Side-chain preferences of a minibinder against a Mesorhizobium DUF1508 domain-containing protein

The site on this DUF1508 domain-containing protein from Mesorhizobium posed a twofold chemical problem. A strand edge presented backbone groups in need of hydrogen-bond partners, while the alanine-rich helix beside it offered a shallow surface to be covered by side chains. A 93-residue minibinder had to fit both.

Target sequence (possibly one domain of the protein): MGIRTNAIHDFNYQIHMLDSHGKVFETLAMANNFEVAKAAFEASLASRTWCTIELCNGGKIIEQATTGGYDIETKTVPILNRRK

Starting binder sequence: SAAERAARALRRYGRRAARILVRKGHLEKAESSVEIKRDKNGRPYVELGFQTKKGPIYVRIEDLSLLFARMVLSLFLKNVFGVSASEIREVLQ

All structures were computed, and the effects on binding were estimated from them without experimental testing.

In the starting model, the binder's third strand and the following loop paired with the target backbone at Leu28, Met30 and Asn32. The binder's second helix lay against the target helix from Glu35 to Ser47. Every mutation was made in the binder, and each step was compared with the template, meaning the best design up to that point.

1. The predicted effect of p.Tyr58Ala/p.Met71Leu on binding, judged against the starting design, was an improvement. On the binder's third strand, Ala58 gave up the tyrosine's packing against target Asn32 but kept the backbone hydrogen bonds to it, and still touched target His9 and Phe11. On the second helix, Leu71 covered target Ala43 and Ala46, where methionine had covered Ala46 and Ser47. These shifts did not clearly explain the gain, and neither mutation could be credited alone. Both entered the template.

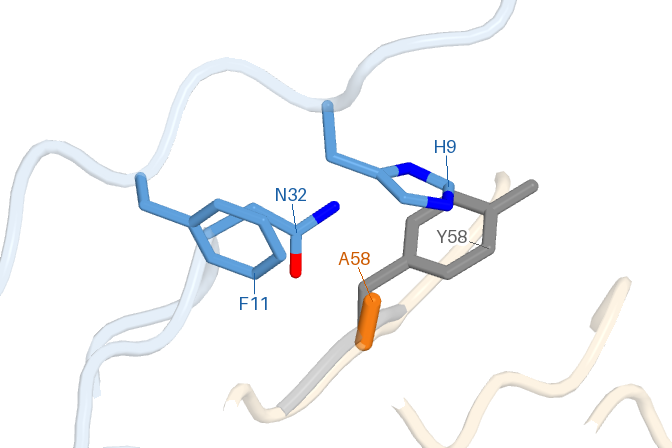
Close-up of p.Tyr58Ala, with the old side chain in gray, the new one in orange, and target His9, Phe11 and Asn32 in blue. Here and below, any dashes link polar atoms that lie close in one sampled model; the text counts only contacts that most of the models share.

2. With p.Leu71Asp/p.Phe76Arg in place, the binder was predicted to bind far worse. In the template, these second-helix positions rested on nonpolar target residues, Leu71 on Ala43 and Ala46, and Phe76 on Val36. The variant could not be placed reliably on the target, so its contacts were unknown. Burying charges against such a surface would carry a desolvation cost, a plausible cause of the loss. The template was retained.

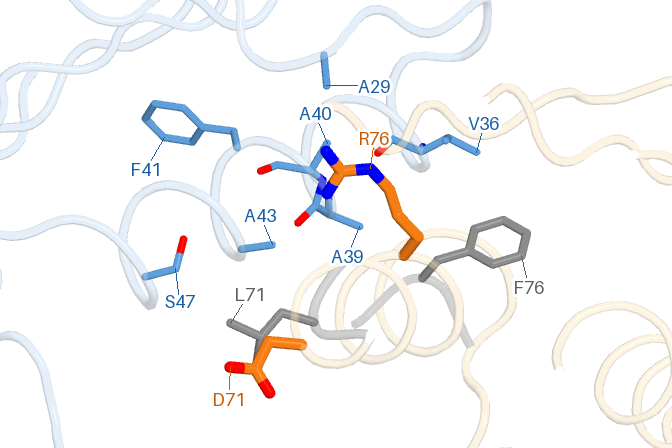
The p.Leu71Asp/p.Phe76Arg variant laid onto the template's pose, with target residues including Val36, Ala39, Ala40, Ala43 and Ser47.

3. Incorporating p.Pro56Ser was computed to reduce affinity, and the mutation was not kept. Proline and serine at this third-strand position both made a backbone hydrogen bond to target Asn32, so the contacts did not explain the difference. Proline's ring restricts the backbone and may have helped hold the strand in shape.

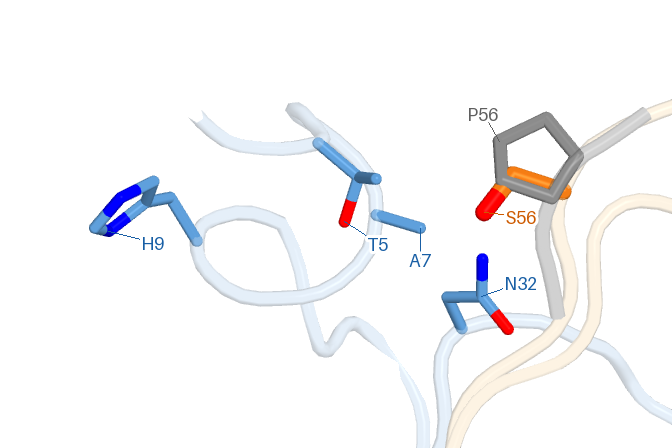
Close-up of p.Pro56Ser with target Thr5, Ala7, His9 and Asn32.

4. According to the models, p.Phe76Ile improved binding by a large margin. Isoleucine on the second helix packed against target Val36, as phenylalanine had, while binder Val72 lost its contact with target Ala43. No new contact accounted for the gain. One inference was that a smaller aliphatic side chain let the helices settle together better than an aromatic ring did. This variant became the template.

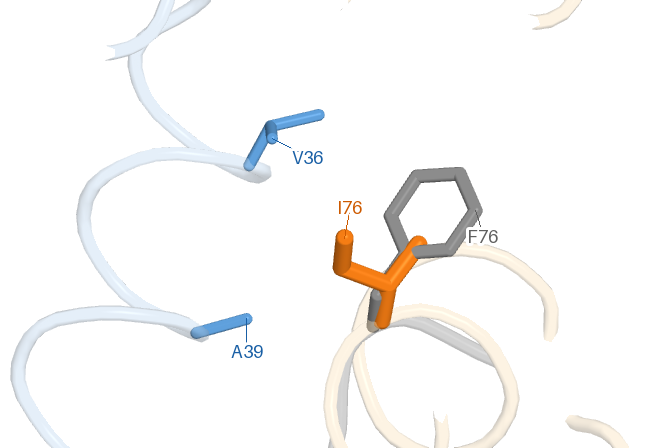
Close-up of p.Phe76Ile with target Val36 and Ala39.

5. For p.Ala58His/p.Leu71Tyr, the prediction was poorer binding. Binder His58 added packing against target Asn32, and Tyr71 reached target Ser47 as well as Ala43 and Ala46. Elsewhere, binder Ile57 lost target Asn33, and Val72 shifted from target Ala40 to Ala43. The added bulk may have displaced neighbouring side chains, although the two mutations' effects could not be separated. Neither was carried forward.

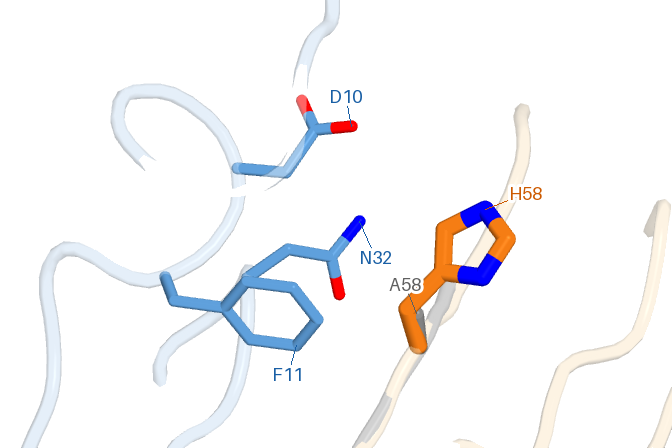
Close-up of p.Ala58His with target Asp10, Phe11 and Asn32.

6. The mutations p.Ala58Ser/p.Ile61Leu neither raised nor lowered the modelled affinity appreciably. Binder Ser58 reproduced alanine's contact with target Phe11 and its hydrogen bonds to Asn32, which used the binder's backbone. Further along the strand, Leu61 only grazed target Leu28 and Ala29, much as isoleucine had grazed Leu28. Binder Val72 regained target Ala43 without evident benefit, and the template stood.

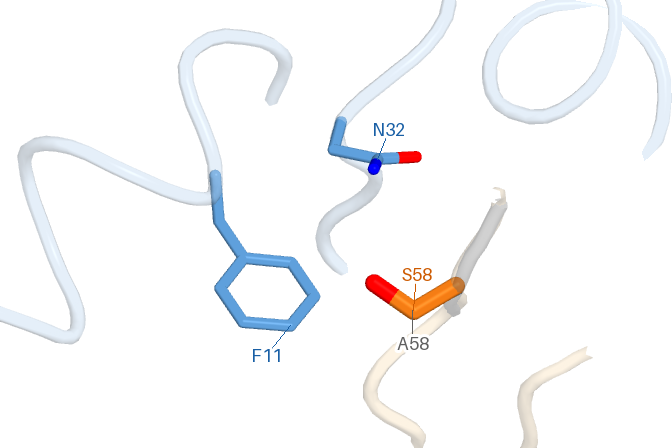
Close-up of p.Ala58Ser with target Phe11 and Asn32.

7. The computed effect of p.Glu62Phe/p.Ser74Ala, judged against the template, was an improvement in binding. In the binder loop, Phe62 kept glutamate's backbone hydrogen bond to target Leu28 and extended its packing from Thr27 and Leu28 to Ala29 and Met30. Binder Arg43 also gained a hydrogen bond to the backbone of target Thr27, while Asp63 stopped packing against target Leu28. Position 74, on the second helix, had no persistent target contact in either form. Broader nonpolar coverage of the target strand was therefore the likelier explanation, though it was not isolated. Both mutations joined the template.

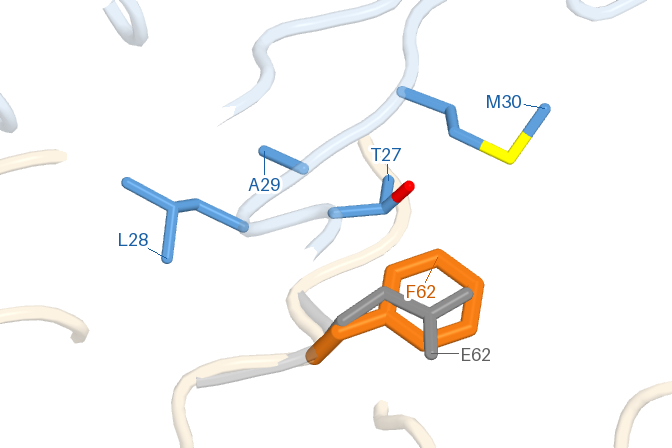
Close-up of p.Glu62Phe with target Thr27, Leu28, Ala29 and Met30.

8. With p.Phe62Ile in place, the binder was expected to bind about as well as the template. Isoleucine covered the same target stretch, Thr27 to Met30, and preserved the backbone pairing, suggesting that an aromatic ring was unnecessary. Binder Asp63 recovered its packing against target Leu28 as Arg43 lost its bond to target Thr27. The template kept Phe62.

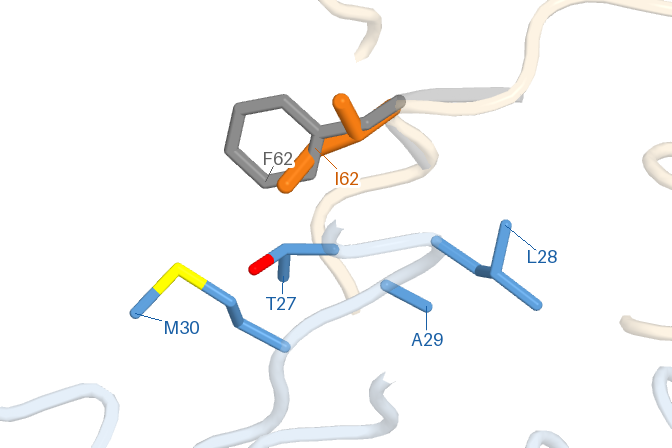
Close-up of p.Phe62Ile with target Thr27 through Met30.

9. Incorporating p.Ala9Arg/p.Ala85Pro left predicted affinity essentially unaltered. These positions lay on the binder's first and third helices, and neither engaged the target consistently before or after mutation. That probably explained why such large chemical changes were tolerated. Neither was adopted.

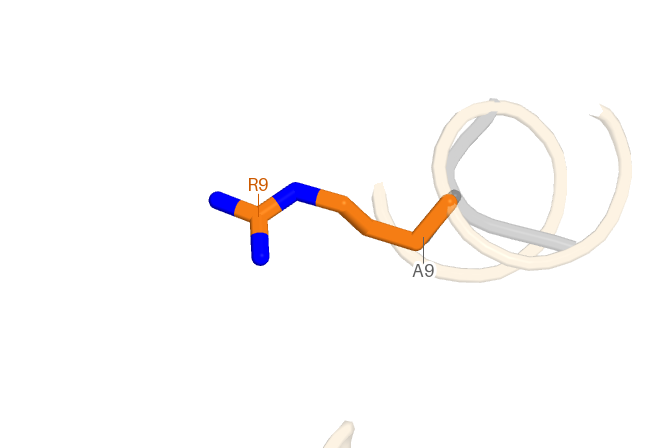
Close-up of p.Ala9Arg, with no target residue near enough to be drawn.

10. In the models, p.Phe62His/p.Phe68Leu impaired binding. Binder His62 preserved phenylalanine's contacts, but on the second helix Leu68 reached only target Ala43, whereas Phe68 had spanned Leu28, Ala43 and Ser44. Binder Arg43 lost its salt bridge to target Glu26 and its bond to Thr27, while binder Asp63 and Leu67 gained contacts with target Leu28 and Ser47, respectively. Removing a ring that bridged the target's strand and helix was a plausible cause, although histidine's polarity could also have contributed. The template was unchanged.

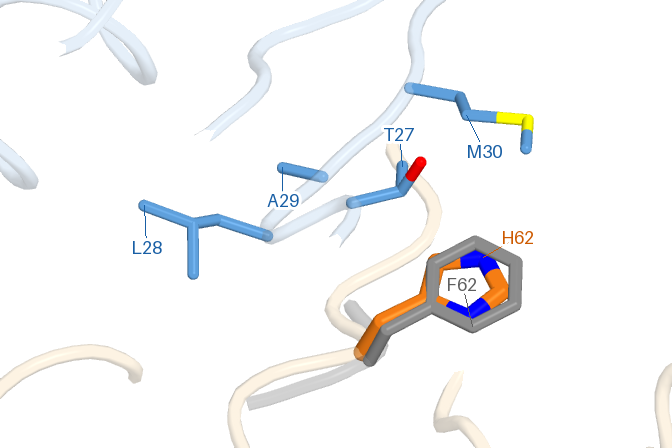
Close-up of p.Phe62His with target Thr27 through Met30.

11. For p.Gln51Pro/p.Ala58Tyr, the prediction was that binding would be largely unaffected. Position 51, on the binder's second strand, made no lasting target contact as either residue. Binder Tyr58 added packing against target Asn32 to alanine's existing interactions, with no apparent net benefit. The pair was set aside.

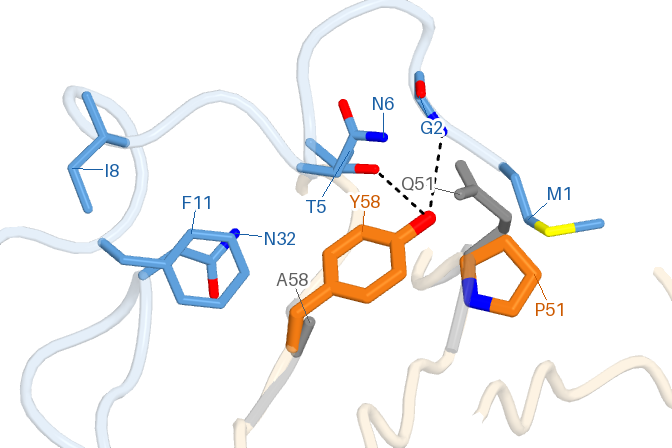
Close-up of p.Gln51Pro/p.Ala58Tyr with target residues including Thr5, Asn6, Ile8, Phe11 and Asn32.

12. The pair p.Ile57Val/p.Arg60Lys left the computed affinity close to that of the template. On the binder's third strand, the shorter Val57 lost target Asn33 but held Val36. Lys60, like arginine, lay against target Phe11 and Met30 and paired with the Met30 backbone, presumably because both side chains offer a long aliphatic stem. The template was retained.

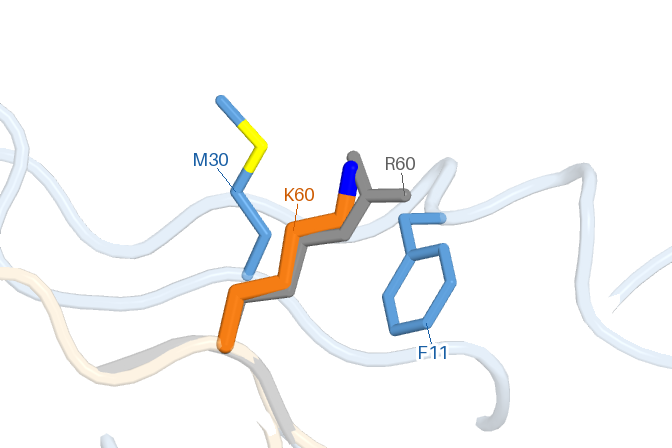
Close-up of p.Arg60Lys with target Phe11 and Met30.

13. The predicted effect of p.Arg43Lys/p.Leu71Met on binding was neutral. On the binder's second strand, Arg43 had formed a salt bridge with target Glu26 and a hydrogen bond to Thr27, whereas lysine merely brushed both. Binder Met71 covered target Ala43 and Ala46 just as leucine had. The arginine's polar contacts thus seemed to contribute little, perhaps because water competed for them. Neither mutation was kept.

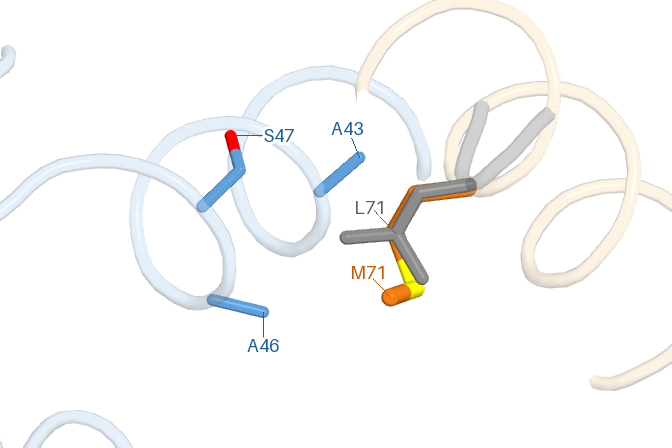
Close-up of p.Leu71Met with target Ala43, Ala46 and Ser47.

14. With p.Ile61Leu/p.Asp63Tyr in place, the modelled binding was about the same. In the binder loop, Tyr63 exchanged aspartate's salt bridge with target Arg48 for packing against Arg48 and Leu28, keeping the backbone bond to Leu28. Position 61 again made only glancing contact. Binder Val72 gained target Ala43, and Phe68 lost target Leu28. These gains and losses may have offset one another, and the template stood.

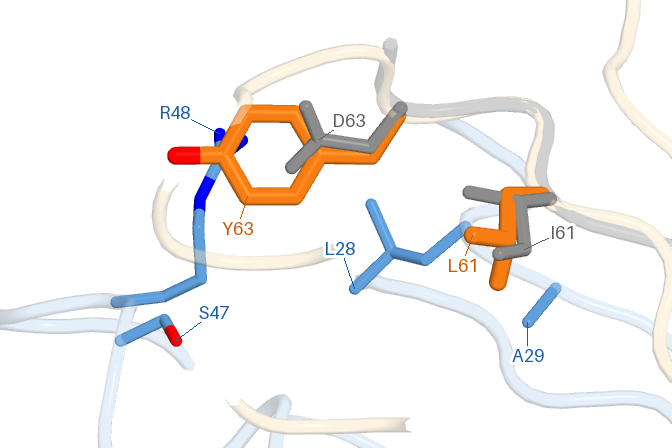
Close-up of p.Ile61Leu/p.Asp63Tyr with target Leu28, Ala29, Ser47 and Arg48.

15. Incorporating p.Asp63Ala/p.Ile76Val was not predicted to alter affinity appreciably. Binder Ala63 gave up the salt bridge to target Arg48, but packed against Leu28 and stayed paired with its backbone. Val76 only skimmed target Val36 and Ala39, where isoleucine had rested on Val36. Neither the salt bridge nor close packing at position 76 appeared essential. The mutations were not carried forward.

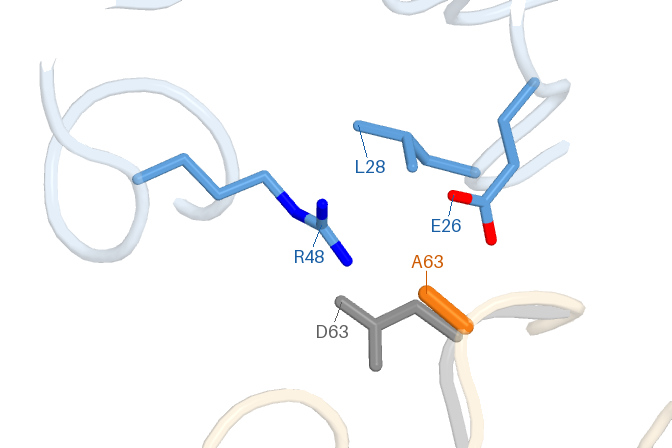
Close-up of p.Asp63Ala with target Glu26, Leu28 and Arg48.

16. By the computed estimate, p.Gln51Pro/p.Ala85Pro made little difference to binding. Neither the second-strand nor the third-helix position held a stable target contact before or after. Proline can disrupt strands and helices, so the result did not establish that folding would be unharmed. The template was unchanged.

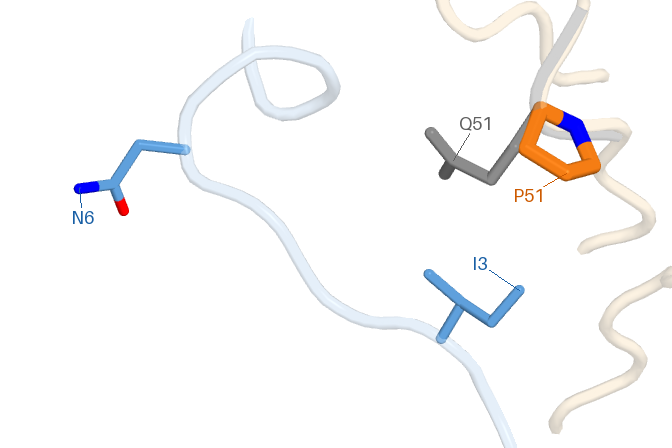
Close-up of p.Gln51Pro with target Ile3 and Asn6.

17. For p.Ala58Tyr alone, the prediction was essentially unchanged binding. Tyrosine kept alanine's backbone hydrogen bonds and contact with target Phe11, and added packing against target His9 and Asn32, while binder Glu47 lost its contact with Phe11. Side-chain size here seemed to matter little, at least in this template, which kept Ala58.

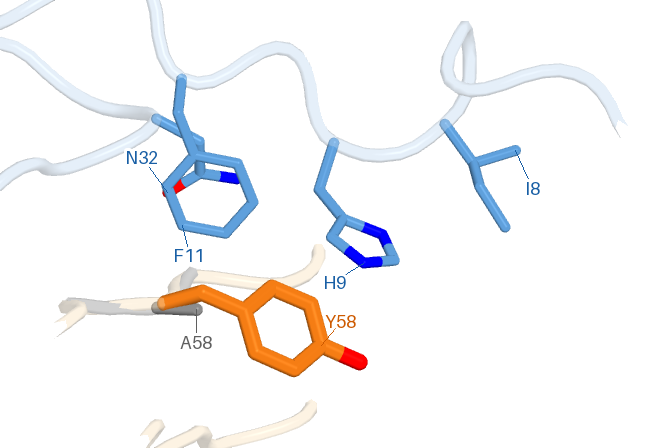
Close-up of p.Ala58Tyr with target Ile8, His9, Phe11 and Asn32.

18. The mutations p.Phe62Met/p.Ile76Leu neither raised nor lowered the expected affinity noticeably. Binder Met62 covered target Thr27 to Met30 as phenylalanine had, while Leu76 made only light contact with target Val36 and Ala39. Binder Asp63 gained packing against target Leu28, and Arg43 and Ile57 lost their contacts with target Thr27 and Asn33, respectively. Both mutated positions appeared to accept alternative nonpolar side chains. The template was retained.

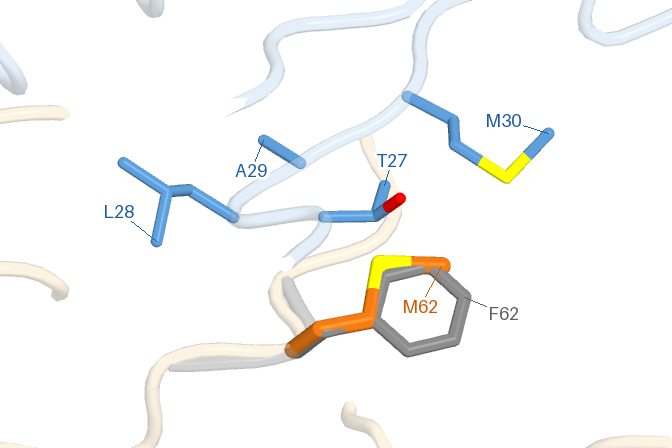
Close-up of p.Phe62Met with target Thr27 through Met30.

The best design overall was the template established in step 7. It carried p.Tyr58Ala/p.Glu62Phe/p.Met71Leu/p.Ser74Ala/p.Phe76Ile and was predicted to bind far better than the starting design, with a confidently modelled interface.

Final binder sequence: SAAERAARALRRYGRRAARILVRKGHLEKAESSVEIKRDKNGRPYVELGFQTKKGPIAVRIFDLSLLFARLVLALILKNVFGVSASEIREVLQ

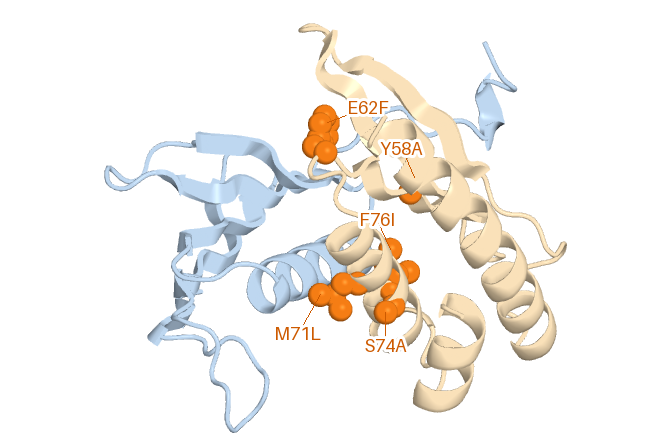
The final complex, with the target in pale blue, the binder in pale orange, and side chains that differ from the start as orange spheres.

Taken together, the predictions favored backbone pairing from binder positions 58, 60, 62 and 63 to target Asn32, Met30 and Leu28, supported by nonpolar packing. Along this segment, proline was preferred to serine at 56, and Ile57 and Val59 covered target Val36. Position 58 accepted alanine, serine or tyrosine, and position 60 accepted arginine or lysine. At 62, designs with phenylalanine, isoleucine or methionine across target Thr27 to Met30 fared alike. The salt bridges from binder positions 43 and 63 appeared dispensable.

Against the target helix, the predictions favored a hydrophobic face on the binder: phenylalanine at 68, leucine or methionine at 71, and an aliphatic residue at 76, alongside the unvaried Val72, Leu75 and Val80. The clearest single preference was for isoleucine over phenylalanine at 76, where valine and leucine were also tolerated in paired mutations. The combinations of His58 with Tyr71 and of His62 with Leu68 were disfavored. Above all, the models argued against placing charges together at binder positions 71 and 76, opposite the nonpolar surface formed by target Val36, Ala43 and Ala46.